The binder covers a patch of loops, strands and short helices on protein N-terminal glutamine amidohydrolase from Thiotrichales, where hydrophobic side chains lie among charged ones. All structures and binding outcomes here come from computation rather than measurement.

Target sequence: MKLPEREHYRYQSRYCEENIWHLCQQPEFRHSEVVVMAATGRFFPILCQRSASTPTEPLLWDYHVVLLWHAAPDVRYLLDFDTTLPFCTPVADYFRQAFLDESVLKPRFVPLFRVMPSVEYAEKLLSDRRHMRDANGWLAEPPPWPPTSVTDSNLHKFTDMSDADYGQILTAAQVLMHTGKLRQ

Starting binder, 63 residues: MTKNEKLDEKYSKLANKILEEIEKISKEKGIKNISEISYDDFSDEIKEDLKELFKLKKEYKKR

Folding the sequences together gives this model.
Amino acid sequence: MKLPEREHYRYQSRYCEENIWHLCQQPEFRHSEVVVMAATGRFFPILCQRSASTPTEPLLWDYHVVLLWHAAPDVRYLLDFDTTLPFCTPVADYFRQAFLDESVLKPRFVPLFRVMPSVEYAEKLLSDRRHMRDANGWLAEPPPWPPTSVTDSNLHKFTDMSDADYGQILTAAQVLMHTGKLRQ
Amino acid sequence: MTKNEKLDEKYSKLANKILEEIEKISKEKGIKNISEISYDDFSDEIKEDLKELFKLKKEYKKR
Repeated sequence: MKLPEREHYRYQSRYCEENIWHLCQQPEFRHSEVVVMAATGRFFPILCQRSASTPTEPLLWDYHVVLLWHAAPDVRYLLDFDTTLPFCTPVADYFRQAFLDESVLKPRFVPLFRVMPSVEYAEKLLSDRRHMRDANGWLAEPPPWPPTSVTDSNLHKFTDMSDADYGQILTAAQVLMHTGKLRQ
Repeated sequence: MTKNEKLDEKYSKLANKILEEIEKISKEKGIKNISEISYDDFSDEIKEDLKELFKLKKEYKKR
């Protein structure tokens, strides 16, 4: 099976929600799911991220968006544009390598995961990029493509893990169990 | 206490210490968006603690 290659898809650093939004538009990912991982406190730690000062040091995110690809009945990958792991990494391998052991972290440092159909994410996400602006301009260079909305933002409904409107909010263990159920 | 239990305890204490120190920096600097914190904002102690955490993580995951 030929795996998707990172360089074939649109990418802008620090705009993971849009990178995945464009990935969801691809025919091969129509039946995939989007995973929004997000802090329950100020931030959560994650390893194996390109933005870290070194590959071995944790990065802190408030949220991060990846794709859960159902490549075959018993084959599941996470696709993460920002990981130093393979672009397509088996789900169990991704969780084992990218996360600190949540059982030993204080709860406020443990992320939760929103899992939803890619078609729904592509239809519902509205971002005018307001979260990337401050008094001095852009926090990071915006993508060369248009935002998913000119006037509206509902990104908080995806990243706030107390909001229940879209998808299912799962723990890391529950995401792994979810992928096992997809095998049948 | 077994060797594995000592490793788990050491890993947990260090991980939480590092994250709480970074959280403190975030609050002290009035940072609302975590992307505004950079590695250069960390003290030398935090940087050394991060290196130690990674070494412990490797030992922890080998089991």

The binder's first helix lies along target Phe43, Pro45 and Val104 to Phe109. A connecting loop reaches target Arg14 and Leu60 to Asp62, and the second helix meets target Thr56, Leu47 and Leu100. Every substitution is in the binder, and each mutant is compared with the current lead, initially this starting design.

Problem: In the second helix, tyrosine goes in place of Phe54, which touches target Thr56, and isoleucine in place of Lys61, which grazes target Arg96. True or false: predicted binding changes very little.

Solution: False; it improves, and this mutant becomes the current lead. Tyr54 keeps its contact, Ile61 rests against target Arg96, and binder Lys57 gains hydrogen bonds to the target backbone. Removing a positive charge beside an arginine may help.

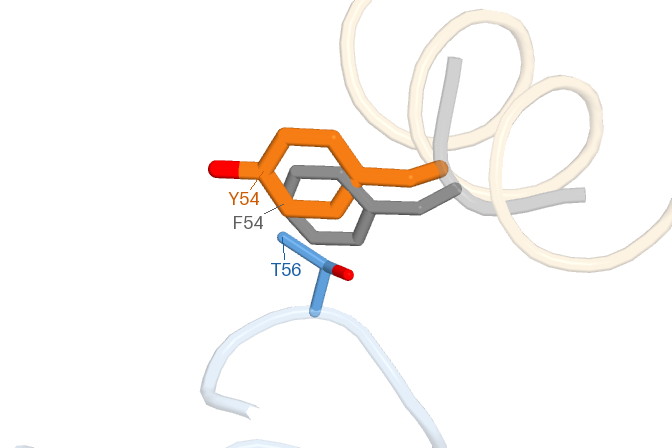
Tyrosine in place of Phe54 beside target Thr56, with the old side chain gray, the new one orange and target residues blue. Dashes in these pictures mark polar contacts in a single prediction; some don't hold up in repeat predictions, and the text doesn't count them.

Problem: Glu23, in the first helix, touches target Phe43 and Phe109 and forms a salt bridge with target Arg108. Does aspartate in its place, with leucine in place of Ile61 beside target Arg96, compromise binding?

Solution: No, the prediction roughly matches the current lead, which stays. Asp23 loses target Phe109 but pairs with target Arg42 and Arg108, while Leu61 still meets target Arg96. Preserving charge and hydrophobic character probably explains the tolerance.

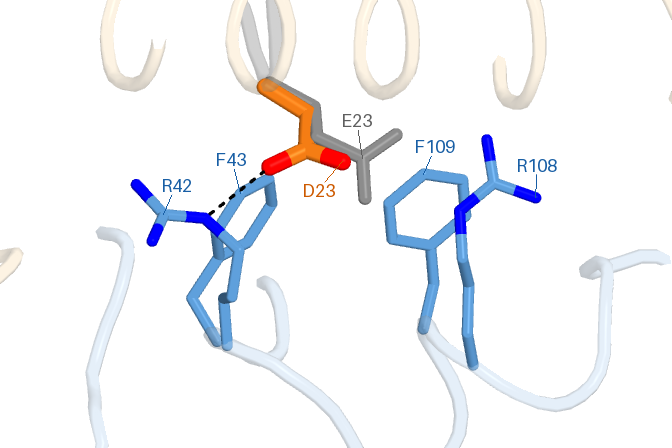
Aspartate in place of Glu23, with target Arg42, Phe43, Arg108 and Phe109.

Problem: Rate tryptophan in place of Leu19, tyrosine in place of Lys27 and arginine in place of Lys57. Leu19 touches target Phe43, Pro45 and Phe109; Lys27 touches target Arg42; Lys57 touches target Leu47 and Gln97 and bonds to nearby backbone.

Solution: Harmful, the prediction suggests. Trp19 reaches more hydrophobic residues and Tyr27 keeps its partner, but Arg57 turns toward target Glu57. The binder shifts, and its Glu20 loses the salt bridge to target Arg108. The added bulk may displace the first helix.

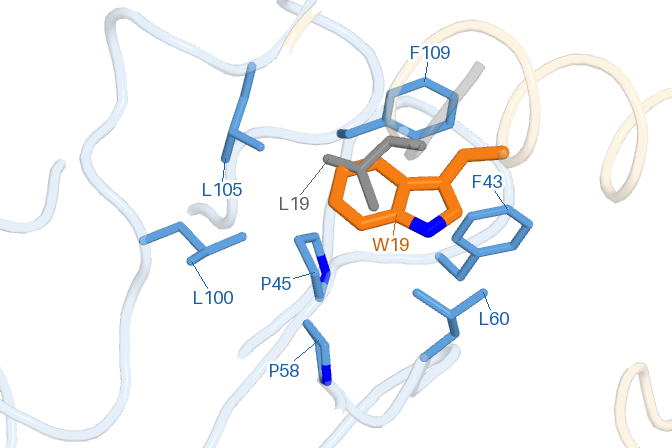
Tryptophan in place of Leu19, with target residues including Phe43, Pro45, Leu60 and Phe109.

Problem: Are serine in place of Glu23, methionine in place of Ile31 and glutamate in place of Lys57 deleterious? Glu23 pairs with target Arg108, while Ile31 bonds through its backbone to target Arg42, and Lys57 to the backbone of target Arg96 and Phe99.

Solution: Yes, severely so in the model. Met31 keeps its bond, but Ser23 offers only a hydrogen bond for the salt bridge, and the binder shifts. Glutamate at 57 cannot donate lysine's hydrogen bonds, which probably contributes.

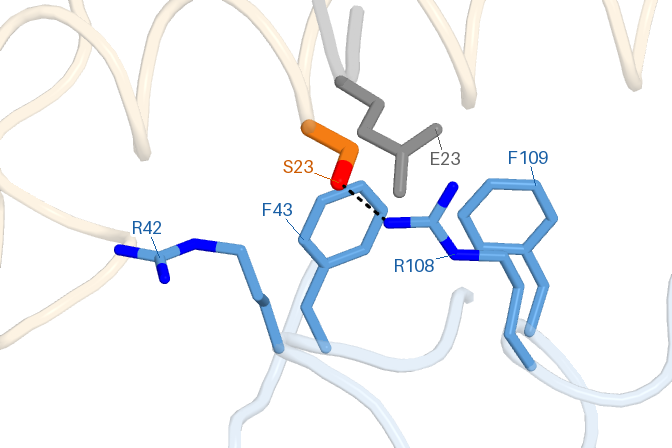
Serine in place of Glu23, with target Arg42, Phe43, Arg108 and Phe109.

Problem: Categorise phenylalanine in place of both Tyr54, on target Thr56, and Lys57, by target Leu47 and Gln97: affinity-enhancing, affinity-reducing or affinity-neutral.

Solution: Strongly affinity-reducing, as computed. Phe54 moves to target Glu57 and Pro58. Phe57 touches target Leu47 and Leu100 without the backbone bonds, suggesting that hydrophobic contact alone is insufficient here.

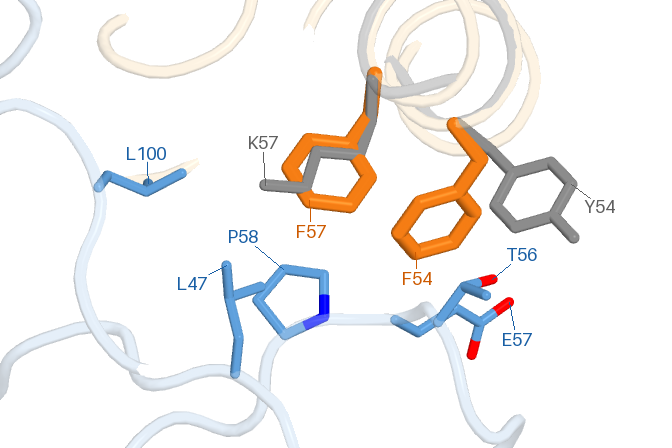
Phenylalanine in place of Lys57 and Tyr54, the old binder overlaid on the new pose, near target Leu47, Thr56, Pro58 and Leu100.

Problem: Asp8 grazes target Val104, Tyr54 touches target Thr56, and Lys57 bonds to the target backbone. Tell me whether affinity rises or falls with asparagine in place of Asp8, alanine in place of Tyr54 and glutamate in place of Lys57.

Solution: Predicted affinity falls. Asn8 has no steady partner, positions 54 and 57 touch only target Thr56, and binder Ile61 leaves target Arg96. The second helix seems to lose its anchorage.

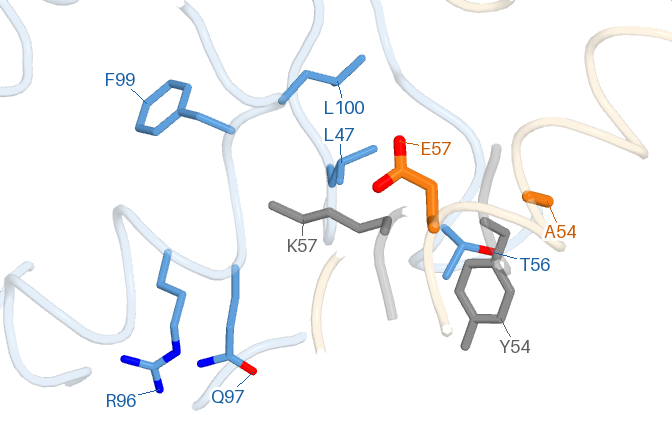
Glutamate in place of Lys57 and alanine in place of Tyr54, near target Leu47, Thr56, Arg96 and Phe99.

Problem: Ala15 grazes target Leu100 and Leu105, Lys27 touches target Arg42, and the loop's Ile34 sits against target Phe43 and Leu60 to Asp62. True or false: arginine in place of Ala15 and Lys27, with glutamine in place of Ile34, changes binding very little.

Solution: False; predicted binding deteriorates sharply. No reliable placement emerges, so contacts cannot explain it. Larger, polar groups at 15 and 34 may suit their hydrophobic surroundings poorly.

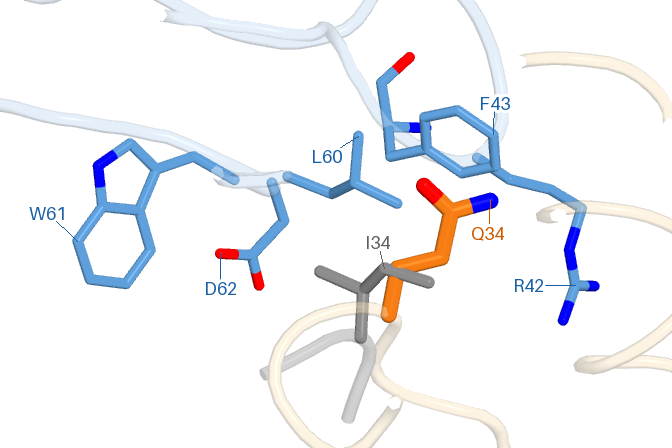
Glutamine in place of Ile34, overlaid on the earlier pose, near target Phe43, Leu60, Trp61 and Asp62.

Problem: Do isoleucine in place of Glu23, leucine in place of Ile31 and phenylalanine in place of Lys57 compromise binding? The originals bond to target Arg108, Arg42 and the Arg96 and Phe99 backbone, respectively.

Solution: Yes, heavily, according to the prediction. The binder's placement is too uncertain to read, although neither Ile23 nor Phe57 could supply its predecessor's polar bonds.

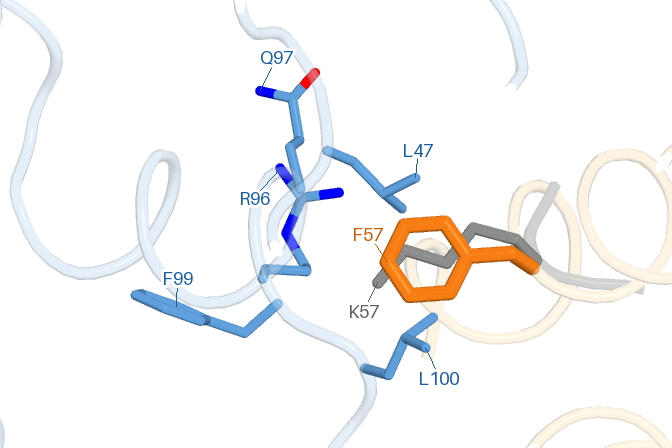
Phenylalanine in place of Lys57, overlaid on the earlier pose, near target Leu47, Arg96, Gln97 and Phe99.

Problem: Rate proline in place of Ile34, against target Phe43 and Leu60 to Asp62, together with histidine in place of Lys57, by target Leu47 and Gln97.

Solution: Beneficial, the prediction suggests, and both enter the current lead. Pro34 keeps the same partners and may stiffen the loop. His57 touches target Leu47 and Leu100 and bonds to the target Gln97 backbone, apparently combining ring packing with polarity.

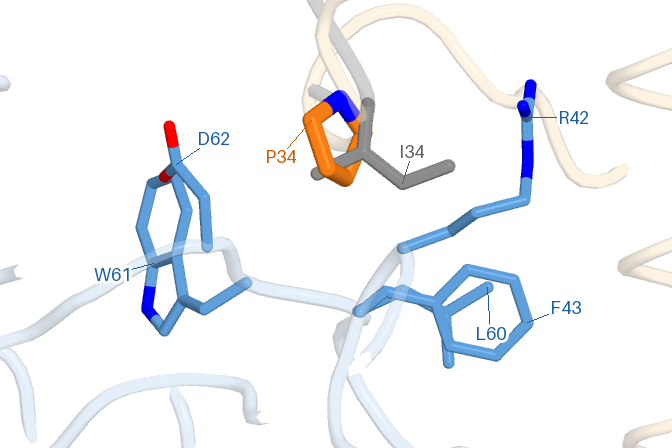
Proline in place of Ile34, near target Phe43, Leu60, Trp61 and Asp62.

Problem: The loop's Tyr39 touches target Ser53 and bonds to target Glu57, while Ile61 touches target Arg96 and Gln97. Are asparagine in place of Tyr39 and glycine in place of Ile61 deleterious?

Solution: No, they are neutral in the model, and the current lead stays. Asn39 preserves the hydrogen bond, while Gly61 only brushes target Arg96. Bulk seems dispensable at both positions.

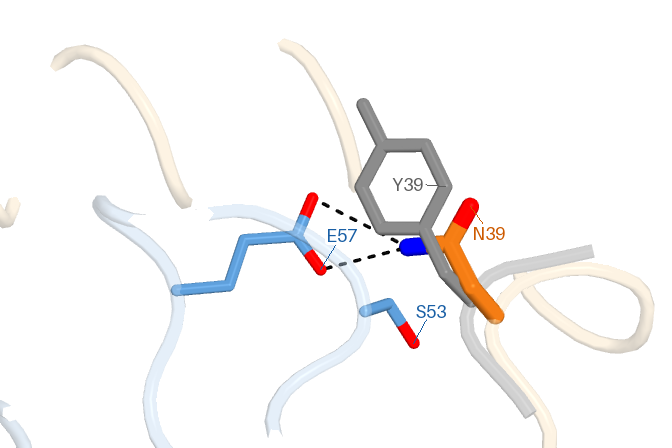
Asparagine in place of Tyr39, with target Ser53 and Glu57.

Problem: Categorise phenylalanine in place of Ser12, which bonds to the target Val104 backbone, with tryptophan in place of Pro34, against target Phe43 and Leu60 to Asp62.

Solution: Affinity-reducing, as computed. Phe12 cannot make the hydrogen bond, and Trp34 loses target Leu60 and Trp61, perhaps because it is too large to settle there.

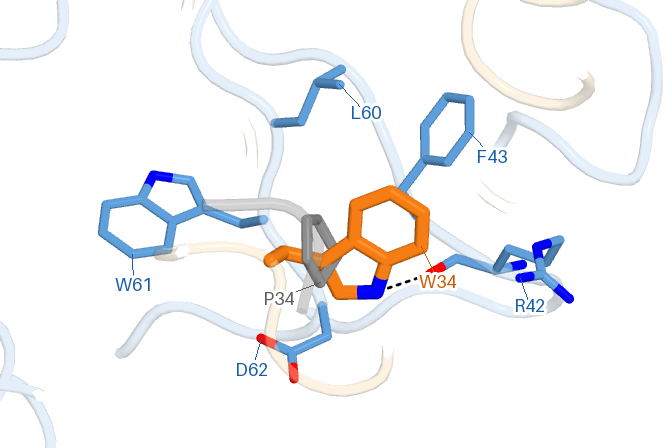
Tryptophan in place of Pro34, near target Phe43, Leu60, Trp61 and Asp62.

Problem: In the loop, Asn33 grazes target Arg14 and Leu139, and Glu36 lacks a steady partner; in the second helix, Leu50 touches target Glu57 and Pro58. Tell me how affinity responds to leucine in place of Asn33, glutamine in place of Glu36 and valine in place of Leu50.

Solution: Predicted affinity rises, and all three join the current lead. Leu33 meets target Met132 and Leu139, Gln36 bonds to that leucine's backbone, and Val50 retains target Glu57. Binder Ser35 gains a backbone bond with target Leu60. A better-seated loop may outweigh the contacts lost elsewhere.

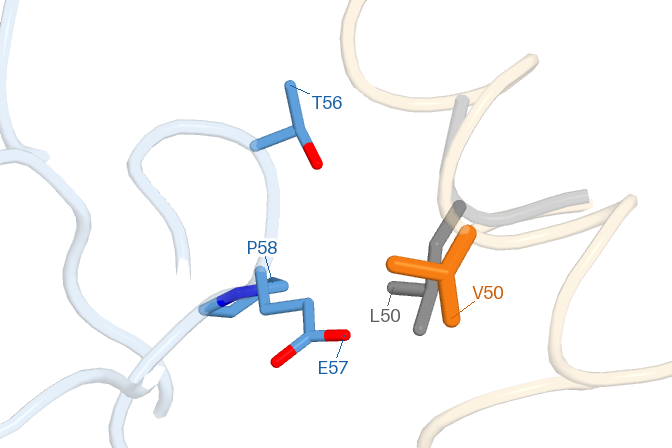
Valine in place of Leu50, with target Thr56, Glu57 and Pro58.

Problem: Val50 touches target Glu57, and Tyr60, on the same helix, bonds to target Asp101. True or false: tryptophan in place of Val50 and phenylalanine in place of Tyr60 change binding very little.

Solution: False; predicted binding deteriorates greatly. Phe60 lacks the hydroxyl for that bond. Trp50 reaches target Pro58, possibly crowding out binder Tyr39, which loses its hold there.

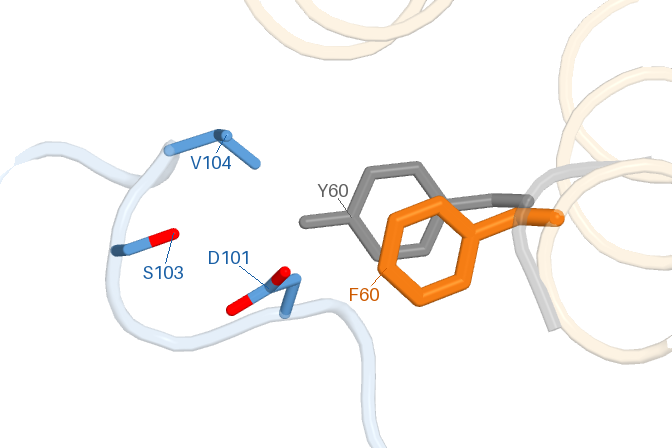
Phenylalanine in place of Tyr60, with target Asp101, Ser103 and Val104.

Problem: Do phenylalanine in place of Tyr11, glutamate in place of Leu19 and leucine in place of Gln36 compromise binding? The originals meet target Leu100 and Val104, Pro45 and Phe109, and the Leu139 backbone, respectively.

Solution: Yes, by a wide predicted margin. Phe11 loses target Val104, and Leu36 forfeits the hydrogen bond. Glu19 puts a charge against target Phe43, Pro45 and Phe109, which is probably costly.

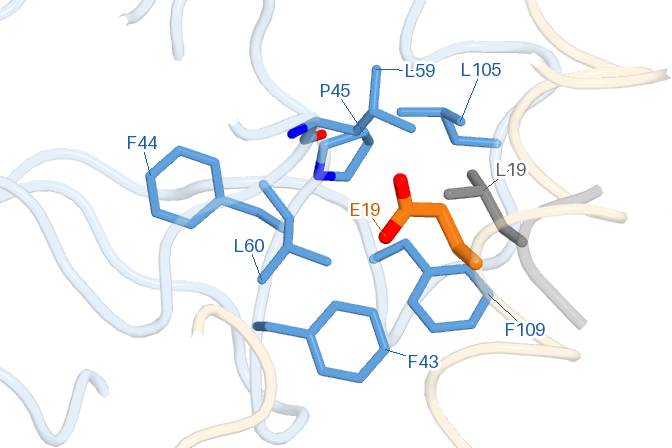
Glutamate in place of Leu19, with target residues including Phe43, Pro45 and Phe109.

Problem: Rate leucine in place of Ile22, histidine in place of Lys32 and alanine in place of Ser35. Ile22 touches target Phe43 and Leu60, Lys32 touches target Leu139, and Ser35 bonds to target Arg14 and Leu60.

Solution: Harmful, the prediction suggests. Leu22 keeps its partners, but His32 has no steady contact and Ala35 retains only its backbone bond to target Leu60. Binder Leu33 leaves target Met132 and Leu139, so the loop apparently comes unseated.

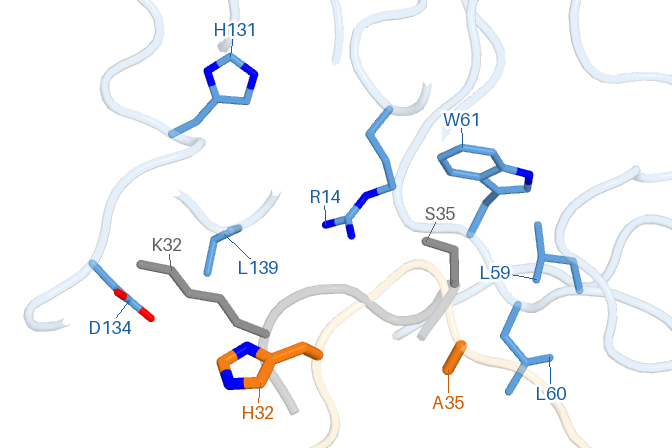
Alanine in place of Ser35 and histidine in place of Lys32, near target Arg14, Leu60 and Leu139.

Problem: Are glutamate in place of Asp8, which grazes target Val104, and serine in place of Glu23, which pairs with target Arg108, deleterious?

Solution: Yes, in the model. Glu8 settles against target Val104, but Ser23 touches only target Phe43, and several loop contacts disappear. The missing salt bridge is a plausible cause.

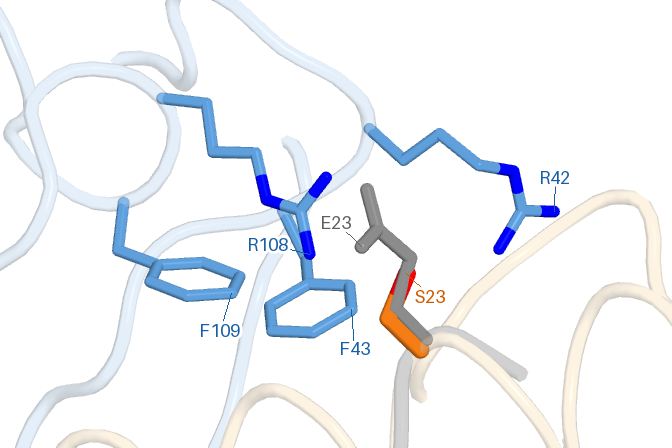
Serine in place of Glu23, with target Arg42, Phe43, Arg108 and Phe109.

The best design carries Leu33, Pro34, Gln36, Val50, Tyr54, His57 and Ile61. Its modelled interface is confident, and it is predicted to bind far better than the start.

Final binder: MTKNEKLDEKYSKLANKILEEIEKISKEKGIKLPSQISYDDFSDEIKEDVKELYKLHKEYIKR

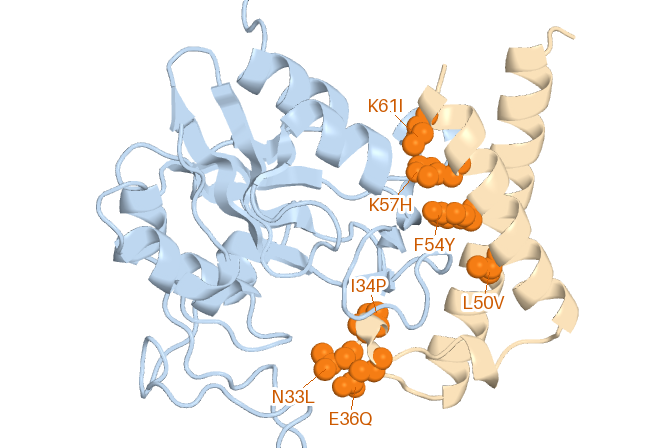
The final complex, target pale blue and binder pale orange, with side chains that differ from the start as orange spheres.

Since every mutant combines substitutions, individual preferences remain inferences. On the binder's first helix, the predictions favor a small hydrogen-bond donor at 12, aliphatic side chains at 19 and 22, and acids at 20 and 23 facing target Arg108. In the loop, they favor leucine at 33 against target Met132 and Leu139, a compact nonpolar residue at 34, serine at 35 for target Arg14, and glutamine at 36.

On the second helix, they favor a modest side chain at 50, tyrosines at 54 and 60, and histidine at 57, where it can both pack and bond to the target backbone. Binder positions 39 and 61 appear forgiving. The predictions argue against tryptophan at 19, 34 or 50, charge at 19, loss of the acid at 23, and glutamate, arginine or phenylalanine at 57.